Q: What chemical problem does this site pose?

A: It mixes exposed hydrophobic side chains with lysines and polar loops. A binder has to cover the greasy surface while giving partners to the polar groups it takes away from water.

Q: The target is 73_t:CDS:1 from Racocetra fulgida, possibly one domain of it: MANAFPSQLVKRQSSFGSCPAFLDIPKITNVTLIPDPPKANSPLEVKGSANTNDDIVDGMFFVFKIFNGNEKIYSNAIGICDVVTDCPTKVFDFDERYDLKDLPSSYSITVAIGANSSILACGFAQVN

The starting design is a 63-residue helical minibinder: NLKEELEELLEKMEKEMDKAWEKYTKSGNPDDYQEFLRKAINFFDELEKAELELLKKKKKKKQ

Predicted starting complex, target first:
């Protein structure tokens, strides 16, 4: 009964966990990348959900970033309350699309919710 | 010292973001909105870098 699923039937997905810089804030771990892993010079859909301890209000932003070491490869931000209709809220269900350019063979992905003075939630994945 | 310099930089960036947001709320101009978002990304990047450098310092002190 413990071996109901062969391990080779499901493709591996990028695993989101704590951001190295922000260990003590809510983690964004419910992230689906389509495709997974992302493909160079192709559209990417990033969907998932984030919870925050503080209300998300007007002026708060969602960051999507791809980097390798100190090299920023792609970045984007949006105002959360410009794309959701229920601010103030403590949950952001995101479904964002990005047109990626070149990607190296290995890189990091960060998603985050930020405000003027702080980061409210952050998620990090390494793609090898 | 390094900690004070990082805090001053971040405080300056916070004030710049506040000004950019305030300008957008008064103008309604999409260009001002995009400028705010550009400053928000820059703030995130600098805050991330600062936090990583502070974590490096904490590791050294524990040795």

What are your answers based on?

A: All structures and effects on binding here come from computer prediction, not laboratory measurement.

Q: The first variant changes the binder by M to K at position 17 and F to Y at position 44. M17, on helix 1, rests against target N116; F44, on helix 2, meets target F22, V63, T110, A112 and I119. Where is it predicted to land relative to the start?

A: Far above it, and it becomes the working design. K17 hydrogen-bonds to target N116, including its backbone. Y44 lies against target F61, S118 and I119 and hydrogen-bonds to the backbone of A115, N116 and S118. Both probably help satisfy this polar stretch, though their contributions cannot be separated. Binder Y33 also trades its backbone hydrogen bond from target G79 to G59.

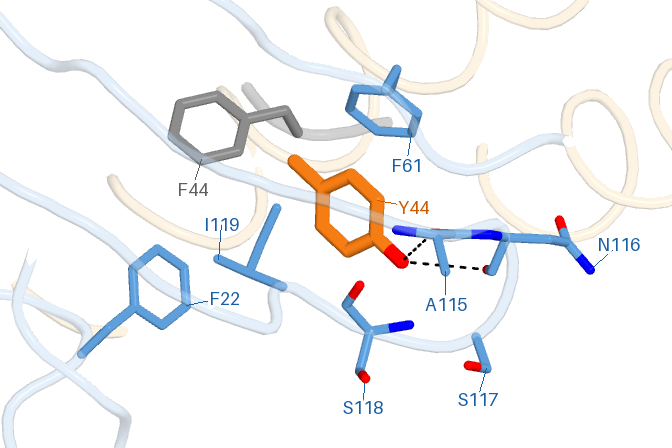
F to Y at position 44, with the old side chain gray, the new one orange, and target residues including F61, A115, N116 and S118 blue. In every panel, a dashed line is a polar contact in that particular model; the text follows the consensus of the predictions, so the two can differ.

Q: Take E to K at position 51 and K to R at position 56. E51 touches target A21; K56 has no steady contact. How is the predicted favourability of binding affected?

A: It falls sharply, with no reliable pose. The charge reversal may matter, but the earlier contacts do not explain the loss.

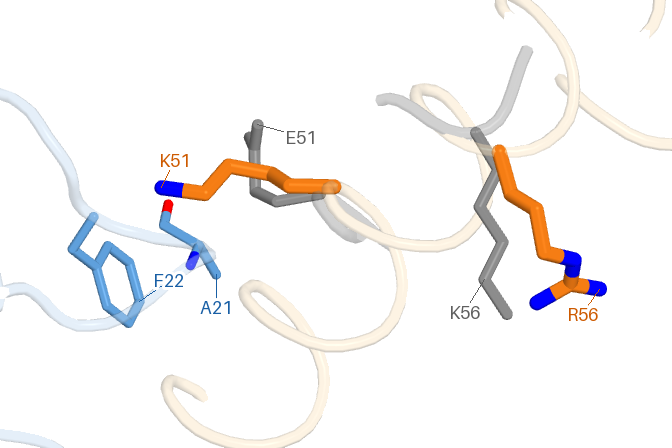
E to K at position 51 and K to R at position 56, overlaid on the earlier pose near target A21 and F22.

Q: Consider L to Y at position 37 and D to N at position 45. L37 contacts target F61 and A77; D45 forms salt bridges with target K65 and K72. Is the binder expected to attach better?

A: No, far less well, and its placement is uncertain. Tyrosine may crowd the hydrophobic patch, while asparagine lacks the charge to pair with the lysines.

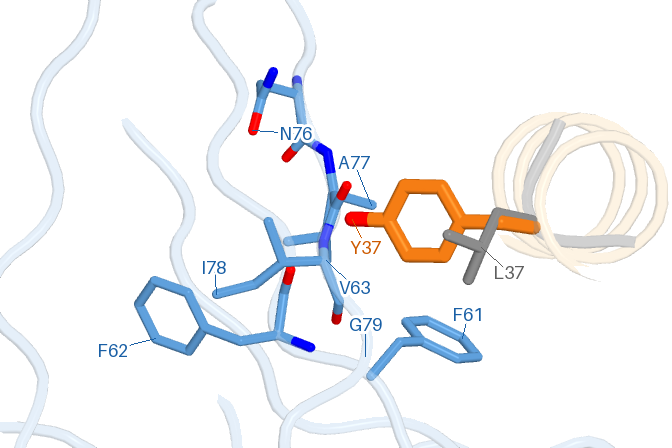
L to Y at position 37, overlaid on the earlier pose near target F61 and A77.

Q: Now E to D at position 48 and K to R at position 49. E48 lies against target A21 and F22 and salt-bridges to K65; K49 grazes target N70. Does predicted affinity improve?

A: No, it drops steeply, with no dependable pose. Aspartate keeps the charge but is a carbon shorter, so reach may matter, although the arginine could also contribute.

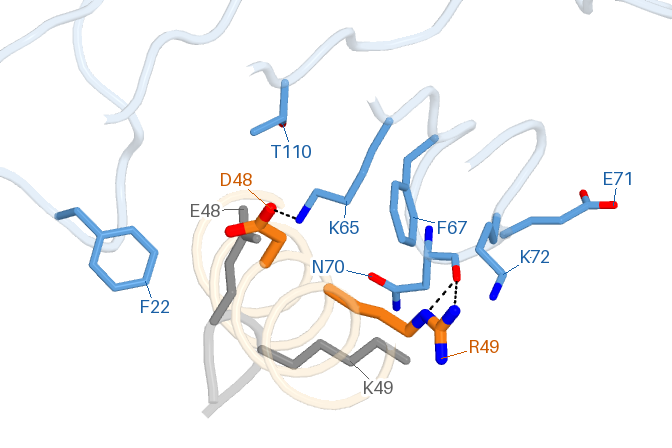
E to D at position 48 and K to R at position 49, with target F22, K65 and N70.

Q: What do L to M at position 37 and E to R at position 51 do to computed binding strength? L37 sits on target F61 and A77, and E51 on A21.

A: It increases, and this becomes the working design. M37 keeps leucine's contacts and adds target I78. R51 lies along target A21 and F22 and hydrogen-bonds to the A21 backbone, while binder I41 gains contact with target F61. Flexible methionine may fit the patch more closely, and arginine offers both reach and hydrogen-bond donors. Either could account for the gain.

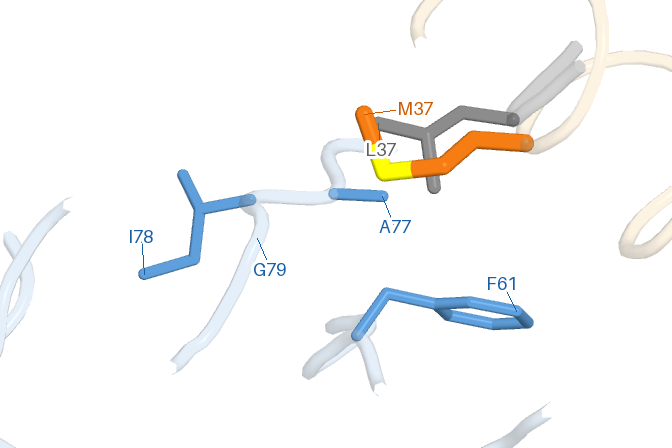
L to M at position 37, with target F61, A77 and I78.

Q: Next are Y to F at position 33 and L to Q at position 55. Y33 touches target G59 and G79 and hydrogen-bonds to the backbone of G59 and M60; L55 brushes target P20. Where does this land against the working design?

A: Far below it in the prediction, without a trustworthy pose. Phenylalanine lacks the hydroxyl for those backbone bonds, a plausible cause, though position 55 changes too.

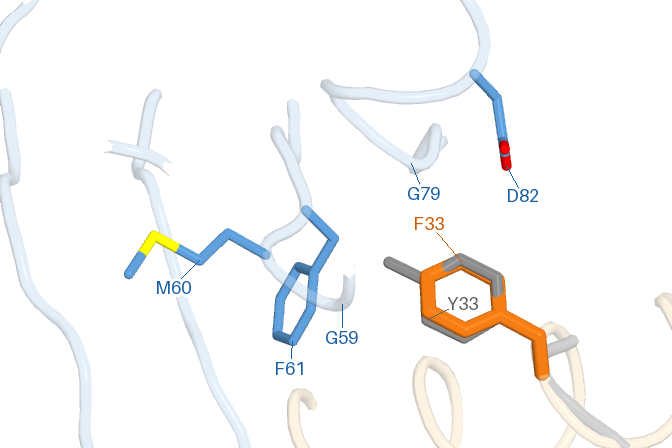
Y to F at position 33, overlaid on the earlier pose near target G59, M60 and G79.

Q: Take W to F at position 21 and E to A at position 48. Binder W21 covers target G59 and N116; E48 meets target A21, F22 and K65. What happens to the modelled favourability of binding?

A: It goes down greatly, and no clear pose emerges. The smaller ring probably covers less of the loops, and alanine cannot form a salt bridge.

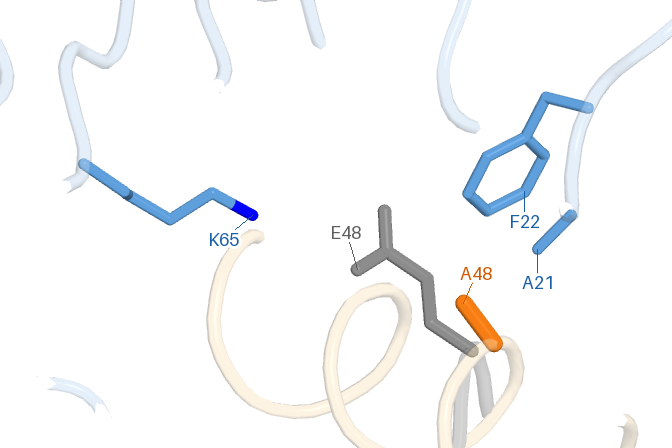
E to A at position 48, overlaid on the earlier pose near target A21, F22 and K65.

Q: Pair Y to F at position 33 with N to A at position 42. Y33 bonds to the backbone of target G59 and M60; N42 only skims target K72. Is attachment predicted to be better?

A: No, much worse, with placement unresolved. The same loss with a different peripheral partner strengthens suspicion of the missing hydroxyl.

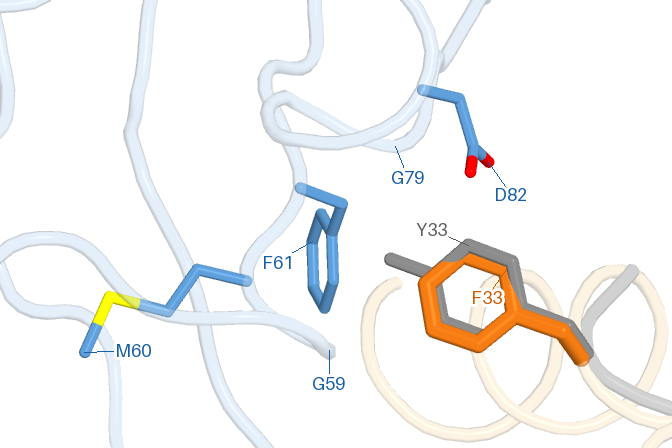
Y to F at position 33, superimposed on the earlier pose beside target G59, M60 and F61.

Q: Consider Y to N at position 44 and E to N at position 48. Y44 touches target F61 and bonds to the backbone around N116; E48 pairs with target K65. Does expected affinity improve?

A: No, it falls a long way, with no credible pose. Asparagine can hydrogen-bond, but it probably cannot replace tyrosine's ring and reach, and it lacks glutamate's charge.

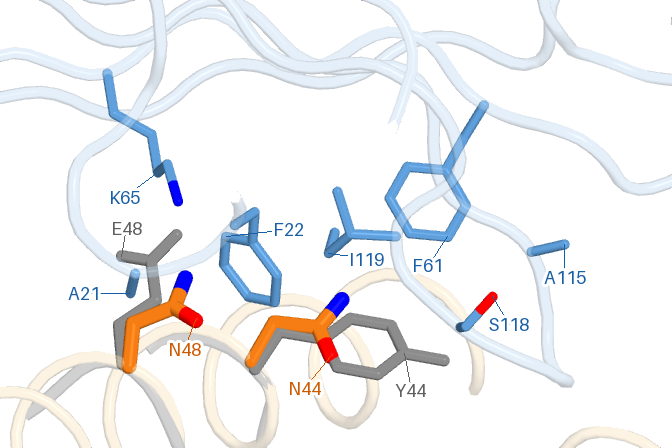
Y to N at position 44 and E to N at position 48, overlaid on the earlier pose near target F61, K65 and S118.

Q: What is the predicted impact on binding strength of E to Q at position 48 and L to I at position 52? E48 salt-bridges to target K65; L52 rests on target P20 and A21.

A: It decreases greatly, leaving the pose in doubt. Glutamine keeps glutamate's length, which suggests that charge matters. However, isoleucine branches near the backbone and could also disturb the helix or its fit.

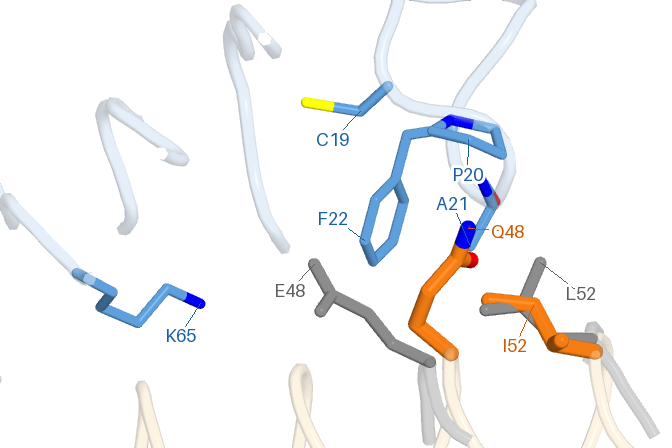
E to Q at position 48 and L to I at position 52, overlaid on the earlier pose near target P20, A21 and K65.

Q: Now F to W at position 36 and E to I at position 48. F36 contacts target F61 and N116; E48 meets target A21, F22 and K65. Where is this variant predicted to land?

A: Far below the working design, with no settled pose. Tryptophan may be too bulky here, and isoleucine offers the target lysine no partner.

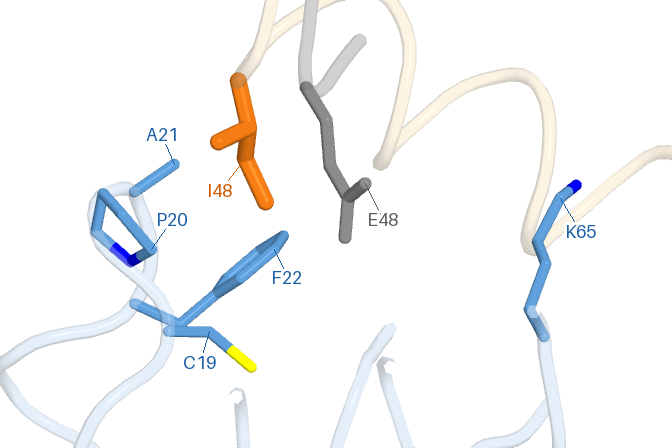
E to I at position 48, with target A21, F22 and K65.

Q: Take D to N at position 18 and L to K at position 55. D18 hydrogen-bonds to target N116; L55 is just within reach of target P20. How does the computed favourability of binding respond?

A: It drops heavily, and the pose is unreliable. Asparagine may be a weaker hydrogen-bond acceptor than aspartate, but these contacts do not clearly explain so large a loss.

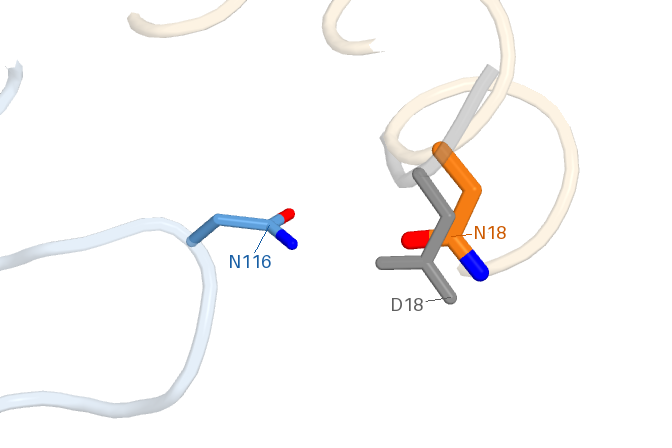
D to N at position 18, overlaid on the earlier pose near target N116.

Q: Consider M to Y at position 37 and I to Y at position 41. M37 lies on target F61, A77 and I78, and I41 on F61 and V63. Is the binder predicted to attach better?

A: No, far less well, with no convincing placement. Large rings a helical turn apart may overfill the space against the target's strands.

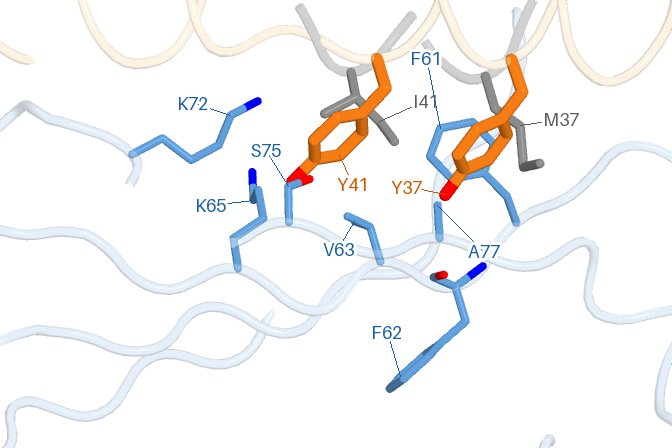
M to Y at position 37 and I to Y at position 41, overlaid on the earlier pose near target F61, V63 and A77.

Q: At the same sites, where M37 and I41 share target F61, take M to K at position 37 and I to V at position 41. Does modelled affinity improve?

A: No, it drops sharply, without a reliable pose. Lysine would bring charge onto a hydrophobic patch, and the smaller valine may leave a gap.

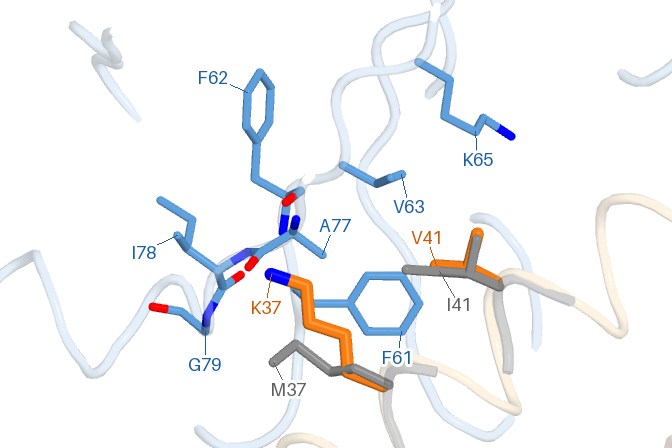
M to K at position 37 and I to V at position 41, overlaid on the earlier pose near target F61, V63 and I78.

Q: How do I to Y at position 41 and E to M at position 48 affect expected binding strength? I41 touches target F61 and V63; E48 meets target A21, F22 and K65.

A: It decreases greatly, and the binder has no clear position. Methionine is long enough but cannot form the salt bridge, and tyrosine may crowd the strands.

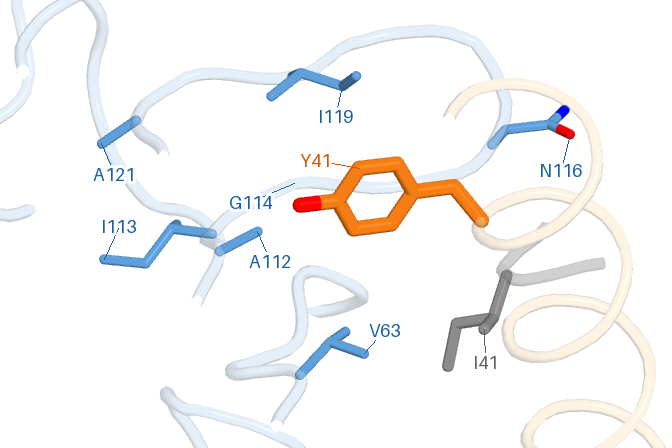
I to Y at position 41, with target V63, A112 and I119.

Q: Next are K to Q at position 17 and D to T at position 18. Both old residues hydrogen-bond to target N116. Where does the prediction place this variant?

A: Far below the working design, in a different pose. Q17 hydrogen-bonds to target K65, and T18 touches target E71. The move suggests that the original pair helps hold helix 1 at the N116 loop.

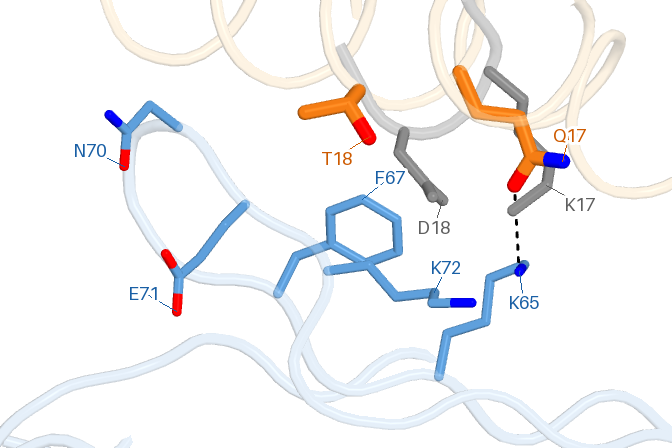
K to Q at position 17 and D to T at position 18, with the old binder overlaid on the new pose near target K65 and E71.

Q: Combine D to N at position 18 with Y to F at position 33. D18 bonds to target N116, and Y33 to the backbone of G59 and M60. How is the predicted favourability of binding affected?

A: It goes far down, with no dependable pose. Polar links to both loops are probably weakened or lost, and neither substitution can be singled out.

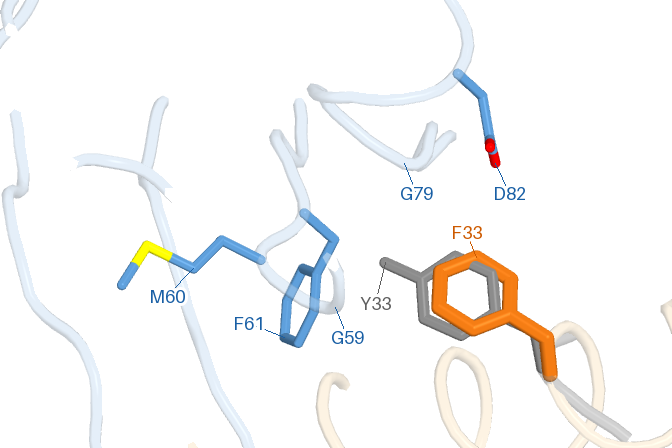
Y to F at position 33, laid over the earlier pose beside target G59, M60 and G79.

Q: Take K to R at position 17 and F to S at position 36. K17 hydrogen-bonds to target N116; F36 sits against target F61 and N116. Is attachment expected to be better?

A: No, much poorer, and the placement is uncertain. Serine gives up the aromatic surface, while arginine keeps the charge but may not reproduce lysine's bonding geometry.

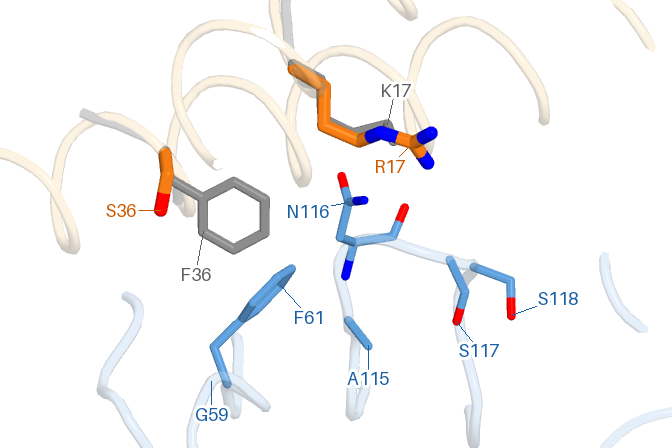
K to R at position 17 and F to S at position 36, overlaid on the earlier pose near target F61 and N116.

Q: Which design is best overall?

A: The one carrying K17, M37, Y44 and R51. It is predicted to bind far better than the start, with a confidently modelled interface: NLKEELEELLEKMEKEKDKAWEKYTKSGNPDDYQEFMRKAINFYDELEKARLELLKKKKKKKQ

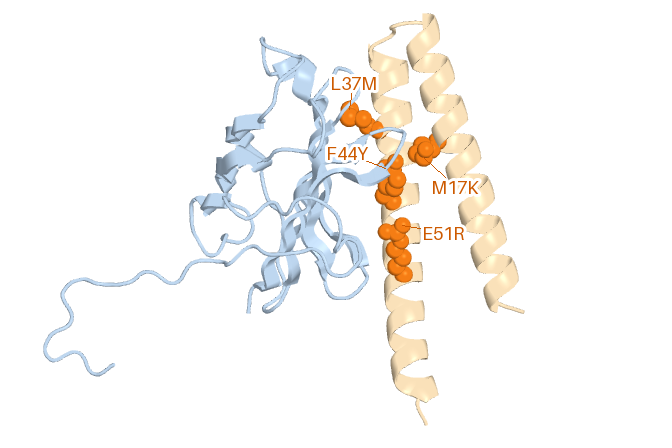
The whole final complex, with the target pale blue, the binder pale orange and the side chains that differ from the start as orange spheres.

Q: What does this target want from a binder?

A: The predictions favour a hydrophobic centre bordered by well-placed polar groups. Binder F36, M37, A40, I41 and Y44 surround target F61, with medium-sized nonpolar chains preferred at 37 and 41. Tyrosines at 33 and 44 combine ring contact with hydrogen bonds to the target's backbone. Binder K17, D18 and W21 hold the target's N116 loop. Acidic D45 and E48 meet the target's lysines, with glutamate's length and charge both apparently useful at 48. Binder R51 and L52 cover the loop around target A21.

The predictions argue against removing those hydroxyls or acidic charges, putting tyrosine at 37 or 41, placing lysine at 37, or shrinking the aromatic residues. Because substitutions always come in pairs here, each single-position preference is an inference, firmest for Y33 and E48, whose replacement lowers predicted binding with several different partners.